# Binding the DUF3024 domain-containing protein of Flavilitoribacter nigricans

Target sequence: MLEKVAQIFKLQHRNQHLYVMEEKQALAKARYYAMEYVEENRPPLHLRDKVDLGFSLDNRELRIFEIRPVYNDPEIKIESDVARAKYIKSRDIWKVYWKRANGNWEPYRPGGDSEVDDITEFFSLLDEDKYGAFWG

Starting binder sequence: MGLVDYEIEYAKLRFLNMFRKRFEKHRVPEEVQREFVEYIRRVQDEYAAELKRRRGGSGELTEAEYEEFKRFVFGEFKREVDELLEEYVRRARR

Here is the predicted structure of the unmutated complex.
Amino acid sequence: MLEKVAQIFKLQHRNQHLYVMEEKQALAKARYYAMEYVEENRPPLHLRDKVDLGFSLDNRELRIFEIRPVYNDPEIKIESDVARAKYIKSRDIWKVYWKRANGNWEPYRPGGDSEVDDITEFFSLLDEDKYGAFWG
Amino acid sequence: MGLVDYEIEYAKLRFLNMFRKRFEKHRVPEEVQREFVEYIRRVQDEYAAELKRRRGGSGELTEAEYEEFKRFVFGEFKREVDELLEEYVRRARR
């Protein structure tokens, strides 16, 4: 009885560790490539007080956004979302979203599937922008 | 204020960056890259100038004209450049 319970607990604990490690690796990779993407794609220094590029990674969601000052106060910045990628822990994949003109987020399905296994594929979709959904 | 001019410059740079990465992916020779870049800049500059001419104006594009510029550049024009690059890649493989 007690030995079986201990074995079940060890197996459940190990599976938990595997998911935690996969998530940590996926999020760390996402942060690294998002930093690289922003650095490669942000405007030159003389434009950055008027328009800039940024990212955030919170709650397993990567956001890519543009940064602009409010019209009446250059010290107040607002974010305009470009794209989102949500990490799906149980499947170790990212789900990609784009923002419609009406402000609603929708799954991005360039070939019928909104999922990517690797976050670098997400950035390739942003660079391709086949339908002008992200940058147009 | 000149905010629209900054947005246009940013949009042009963003567009070129998208193709620079495609040039790297397909190992496009530098001379050919320069031809694409020159074509891109020429068409984008002429479209912006045409938007101004339609209203008989000068100076900066209006916000509405900037939105039209963006729709053209990241829509129809991007598709044209995509097709040109795809054709180049096909011919280079043959």

All structures here are computed, and every binding outcome is inferred from them rather than measured.

## The binder's first helix and tail

Problem: Binder F15, in helix 1, makes no steady target contact. Where does F15->L stand relative to the starting baseline?

Solution: It is predicted to be ahead, and becomes the baseline. L15 also stays clear of the target, but binder R14 and K21 gain hydrogen bonds to target N41. The smaller side chain may help indirectly by letting the helix settle differently.

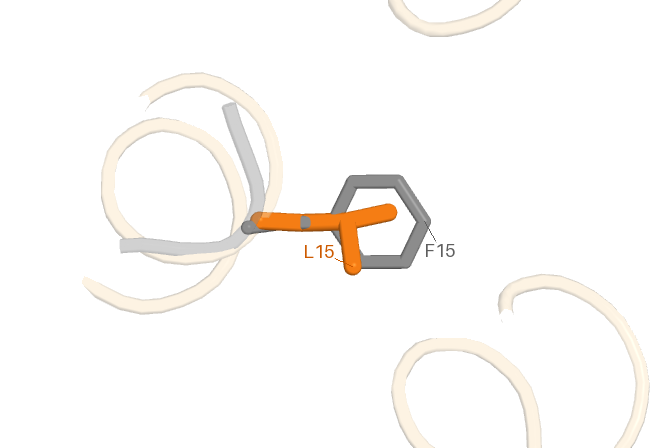
F15->L, with no target residue close enough to draw; close-ups show old side chains in gray, new ones in orange and target residues in blue. Dashes in these pictures mark polar contacts in a single prediction; the text follows the consensus of the predictions, so the two can differ.

Problem: R94, at the binder's tail, has no lasting target contact. Would you expect R94->Q to destabilise the complex?

Solution: No, predicted stability is about the same, and the baseline stays. Q94 is equally uninvolved, so the lost charge probably matters little.

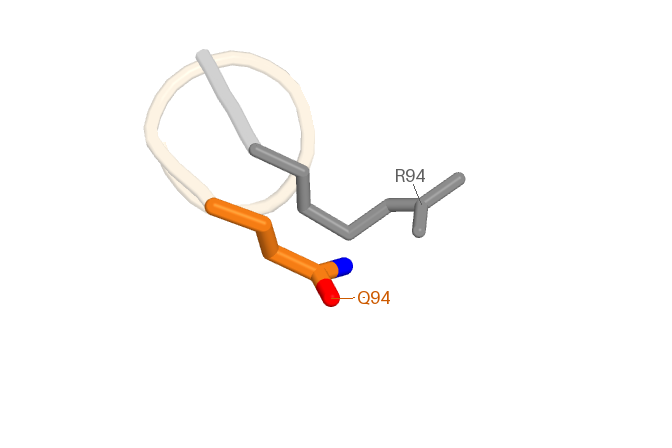
R94->Q, with no target residue nearby.

Problem: Binder R14, in helix 1, packs against target W135 and hydrogen-bonds to the target N41 backbone. Is R14->L likely to hurt the interaction?

Solution: Yes, predicted binding is far worse, and the edit is dropped. The binder shifts to a different pose, with L14 against target M35. Leucine's side chain cannot hydrogen-bond, which may cost the original pose an anchor.

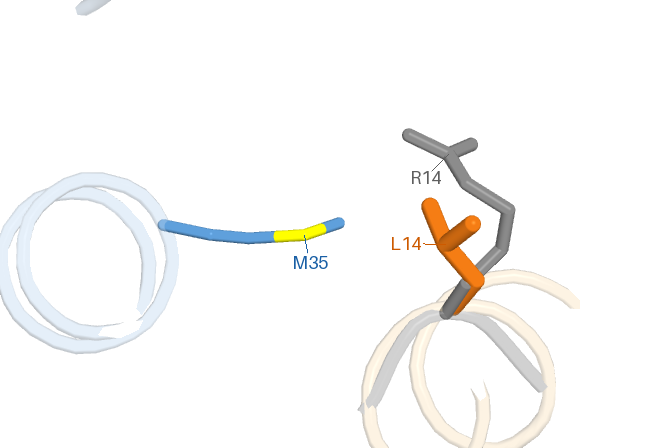
R14->L near target M35, with the old binder laid onto the new pose.

Problem: Binder R20, in helix 1, only grazes target E40. What happens to binding in R20->Y?

Solution: It is predicted to fall sharply, so R20 stays. In a changed pose, Y20 lies against target P44, H46 and L47 and hydrogen-bonds to H46. The ring may favor a competing placement, though the faint original contact hardly explains so large a loss.

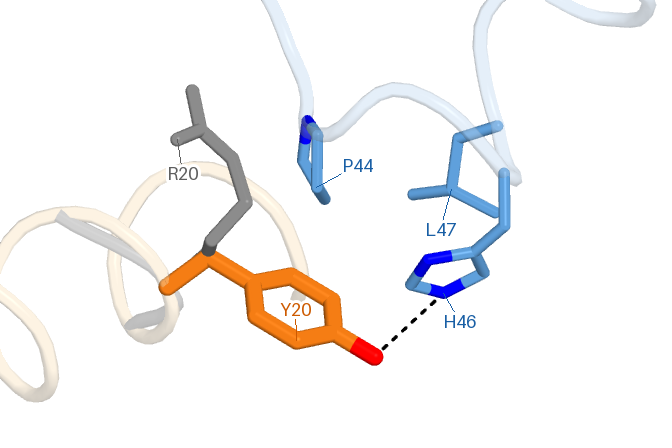
R20->Y near target P44, H46 and L47, with the old binder laid onto the new pose.

## Around target W135 and the P43–P44 loop

Problem: Binder F74, in helix 3, rests on target W135 and G136. How does F74->M compare with the baseline?

Solution: It is predicted to be level, and is not kept. M74 retains both contacts, although binder M18 loses target W135. A long, flexible hydrophobic chain can apparently stand in for the ring.

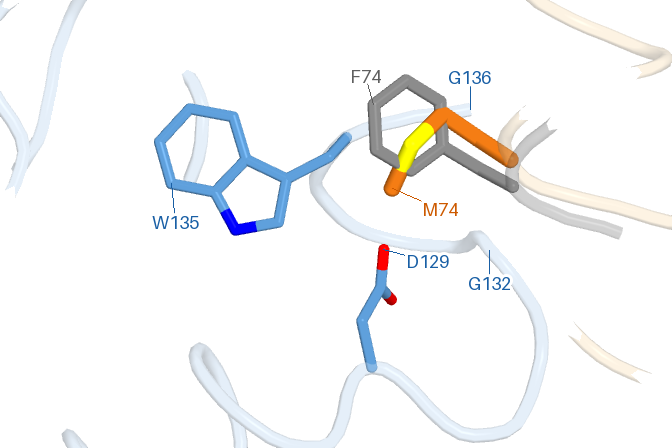
F74->M beside target D129, G132, W135 and G136.

Problem: Binder R14 touches target N41 and W135. Binder K78, in helix 3, lies against target D129 and hydrogen-bonds to the backbone of target E128 and D129. Would R14->Q/K78->H destabilise the complex?

Solution: Yes, severely in the prediction, and both edits are dropped. The pose changes, leaving Q14 brushing target M35 and H78 without a steady partner. Losing two long, positive side chains near an acidic patch may be responsible, but their shares cannot be separated.

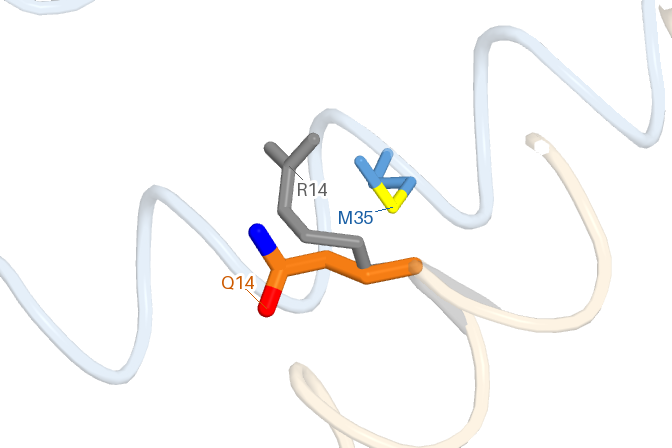
R14->Q near target M35, with the old binder laid onto the new pose.

Problem: Binder L13, in helix 1, touches target P44, while binder E65, in helix 3, has no steady target contact. Is L13->Y/E65->D likely to hurt?

Solution: No, it is predicted to help, and both edits enter the baseline. Y13 covers target P43 and P44, while D65 stays uninvolved. Binder L3 gains target P69 and P74, and binder Y10 trades a hydrogen bond with target E66 for one with the target N41 backbone, which binder R14 releases. Aromatic rings pack well on prolines, making Y13 the plausible contributor, though it is not tested alone.

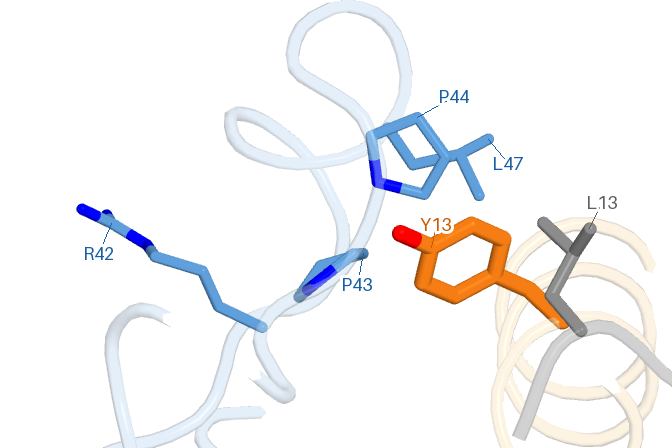
L13->Y beside target R42, P43, P44 and L47.

Problem: Binder Y10, in helix 1, hydrogen-bonds to the target N41 backbone and packs against target R42, P43 and V51. Binder R14 now pairs with target E66 and touches target W135. What happens to binding in Y10->R/R14->V?

Solution: Predicted binding drops steeply, and the baseline stands. R10 keeps target V51, pairs with target E66 and hydrogen-bonds to the target W135 backbone, but sits near the like charge of target R68. V14 keeps only W135. Repulsion, lost ring packing and a nonpolar position 14 could all contribute.

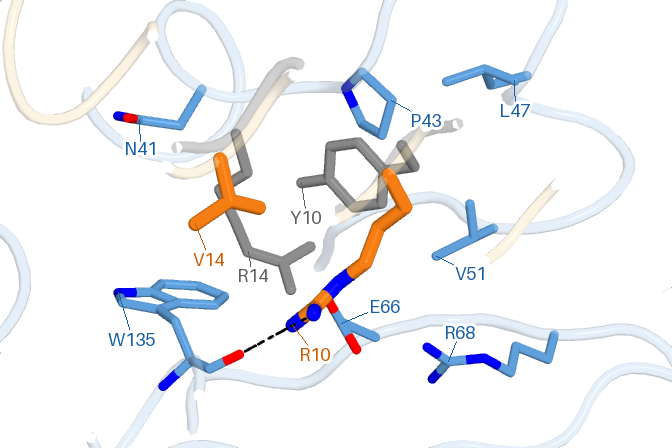
Y10->R/R14->V among target N41, P43, L47, V51, E66, R68 and W135.

Problem: Binder L3, early in helix 1, touches target P69 and P74, and binder R14 contacts target E66 and W135. Where does L3->F/R14->H stand?

Solution: It is predicted to be level, and is not adopted. F3 keeps only target P69, and H14 keeps target W135 without the salt bridge. That bridge seems dispensable, perhaps because histidine offers a flat, polar face to the tryptophan.

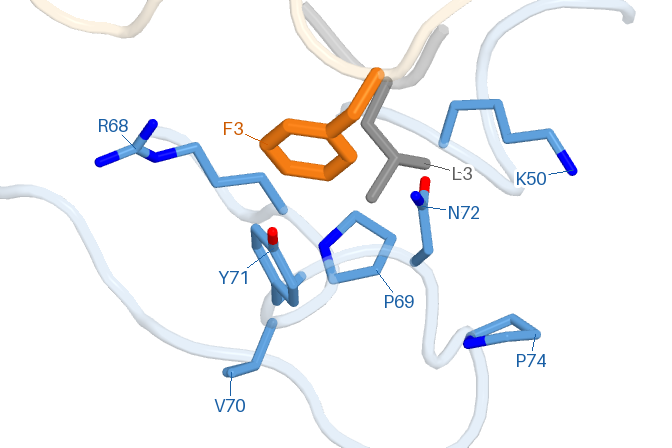
L3->F beside target K50, R68, P69, Y71 and P74.

Problem: Binder Y13 covers target P43 and P44, and binder F74 covers target W135 and G136. Would Y13->L/F74->L destabilise the complex?

Solution: Yes, the predicted loss is large, so both rings stay. L13 retains only target P44 and L74 only target W135, while binder Y10 loses target N41 and R42. Leucine probably covers too little surface, though neither edit is isolated.

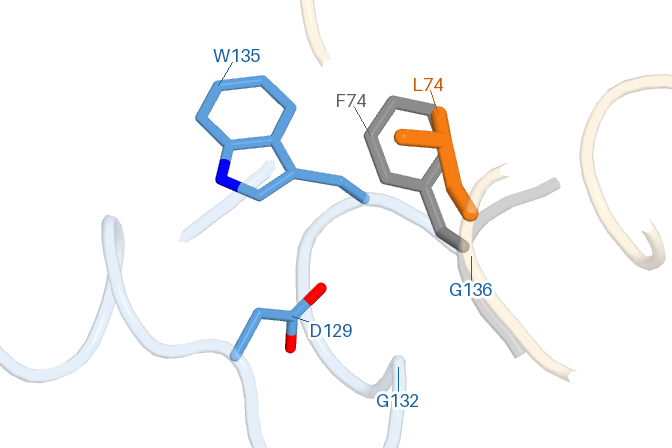
F74->L beside target D129, G132, W135 and G136.

Problem: Binder F74 lies on target W135 and G136, and binder K78 holds the backbone of target E128 and D129. Is F74->Y/K78->Q likely to hurt?

Solution: No, the modelled interaction is about the same, and the baseline is unchanged. Y74 keeps both contacts, Q78 hydrogen-bonds to the target D129 backbone, and binder R22 picks up the backbone of target D127 and E128. Position 78 therefore seems not to require a charge here.

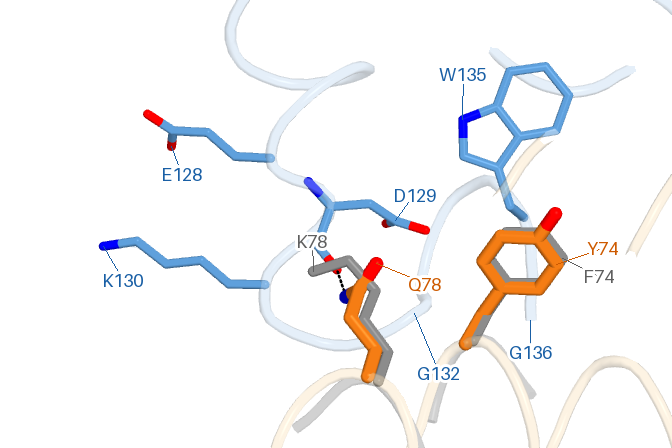
F74->Y/K78->Q beside target E128, D129, K130, G132, W135 and G136.

## Around target R68, N41 and L47

Problem: Binder E7, in helix 1, packs against target R68 and forms a salt bridge with it. Binder T62, in a loop, has no steady target contact. What happens to binding in E7->P/T62->V?

Solution: It is predicted to rise, and this variant becomes the baseline. P7 still touches target R68, without the bridge, and V62 stays clear. Binder L3 exchanges target P74 for K50, and binder R22 gains hydrogen bonds to the target D127 and E128 backbone. Proline might reshape the start of the helix, but the contacts do not establish which edit helps.

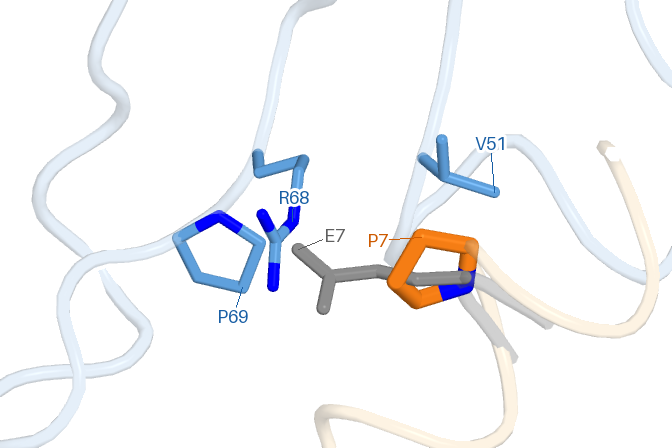
E7->P beside target V51, R68 and P69.

Problem: Binder Y10 contacts target N41, R42, P43 and V51. Binder K21, in helix 1, touches target E40, hydrogen-bonds to target N41 and pairs with target D127. Where does Y10->L/K21->R stand?

Solution: It is predicted to be behind, and is set aside. L10 keeps only target P43 and V51, while R21 retains target N41 and forms salt bridges with target E40 and D127. Binder N17 loses its bond to N41. Since R21 keeps its partners, the missing tyrosine is the likelier, unproven, cause.

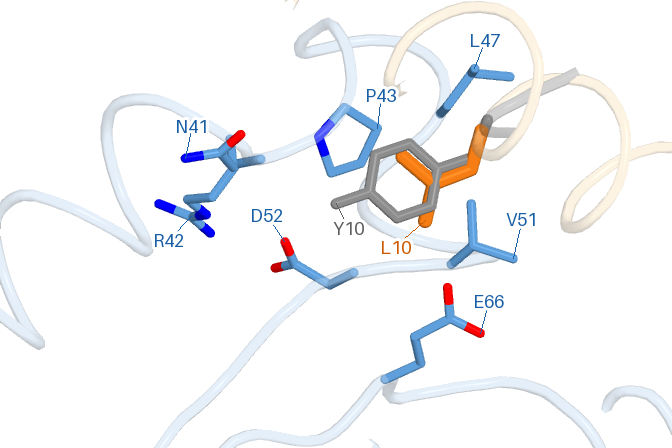
Y10->L among target N41, R42, P43, L47, V51 and E66.

Problem: Binder R14 rests on target W135, and binder E63, in helix 3, pairs with target R68. Would R14->K/E63->Y destabilise the complex?

Solution: No, predicted stability holds about steady, and neither edit is kept. K14 retains target W135 and hydrogen-bonds to target Y37 and N41. Y63 lies against target R68 and Y71 and bonds to the target P69 backbone. Lysine plausibly fills arginine's role, while ring packing may offset the lost salt bridge.

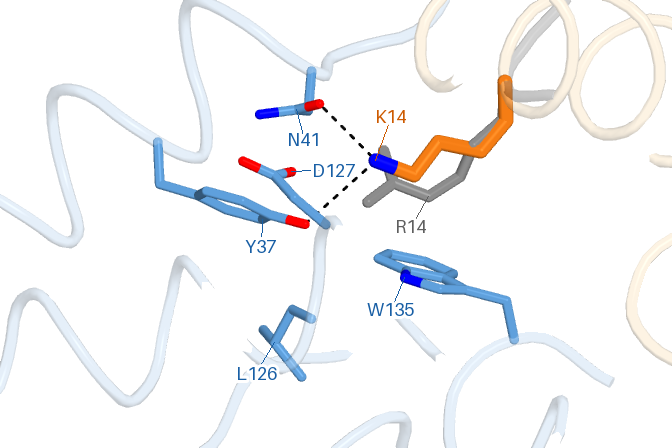
R14->K beside target Y37, N41, L126, D127 and W135.

Problem: Binder E63 forms a salt bridge with target R68. Is E63->Q likely to hurt?

Solution: No, the interaction is predicted to stay about the same, and E63 remains. Q63 hydrogen-bonds to target R68 instead, suggesting that the charge itself adds little.

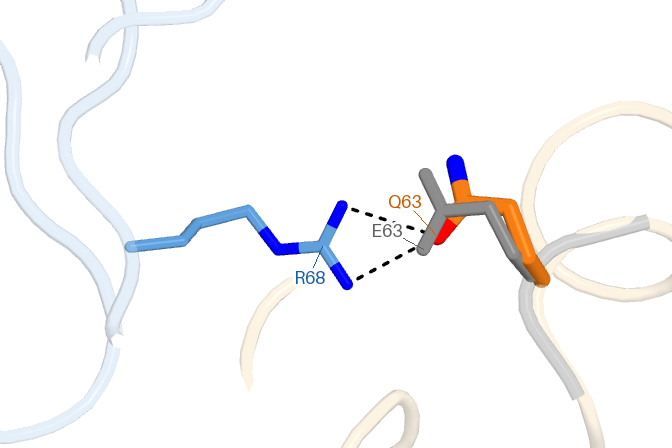
E63->Q beside target R68.

Problem: Binder Y6, in helix 1, packs against target L47 and K50, and binder E63 pairs with target R68. What happens to binding in Y6->K/E63->R?

Solution: It is expected to stay put, as does the baseline. K6 keeps both contacts, pairs with target D49 and hydrogen-bonds to the target H46 backbone. R63 packs against target R68 despite their like charges. Both sites appear tolerant, although gains at one could mask losses at the other.

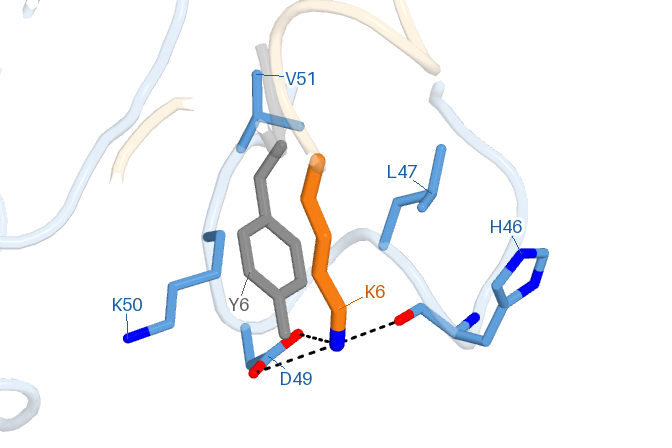
Y6->K beside target H46, L47, D49, K50 and V51.

Problem: Binder L3 touches target K50, and binder Y6 touches target L47 and K50. How does L3->K/Y6->V compare with the baseline?

Solution: It is predicted to be level, and is not adopted. K3 reaches target Y71 instead, and V6 keeps both partners. A modest hydrophobic surface seems sufficient at position 6.

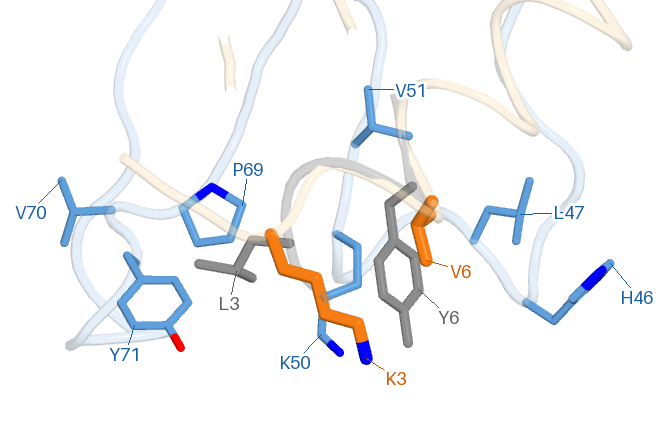
L3->K/Y6->V near target L47, K50, V51, P69 and Y71.

## What the target wants

The best design carries E7->P/L13->Y/F15->L/T62->V/E65->D. It is predicted to bind far better than the start, with a confidently modelled interface.

Final sequence: MGLVDYPIEYAKYRLLNMFRKRFEKHRVPEEVQREFVEYIRRVQDEYAAELKRRRGGSGELVEADYEEFKRFVFGEFKREVDELLEEYVRRARR

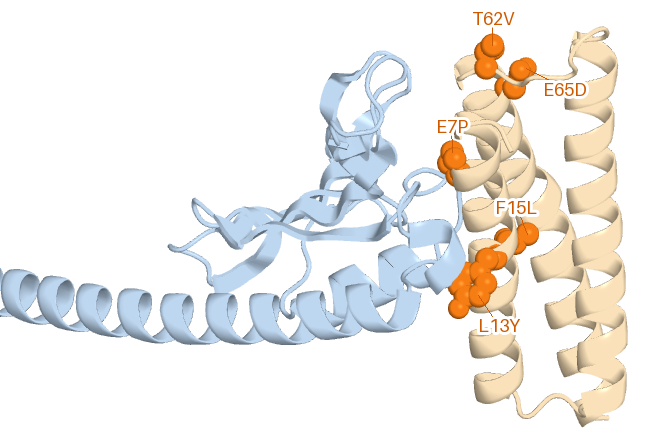
The final complex, with the target pale blue, the binder pale orange and side chains that differ from the start as orange spheres.

The predictions favor tyrosines at binder positions 10 and 13, covering the target's R42–P44 loop and V51, with Y10 bonded to the target N41 backbone. Against target W135, binder position 14 does best with arginine, or with lysine or histidine in the combinations tried. Binder position 74 suits phenylalanine, methionine or tyrosine, all of which reach both target W135 and G136.

Hydrogen-bond donors complete the modelled interface: binder N17 and K21 at target N41, and binder K21, R22 and K78 along target D127–D129. Binder positions 3, 6 and 63 tolerate varied chemistry, and salt bridges to target R68 appear optional. Leucine is favored over phenylalanine at binder position 15, despite making no steady target contact.

On the binder, the predictions argue against leucine at 14 and tyrosine at 20. With less certainty, because the edits come in pairs, they also disfavor valine or glutamine at 14, histidine at 78, arginine at 10, and leucine in place of the rings at 10, 13 and 74.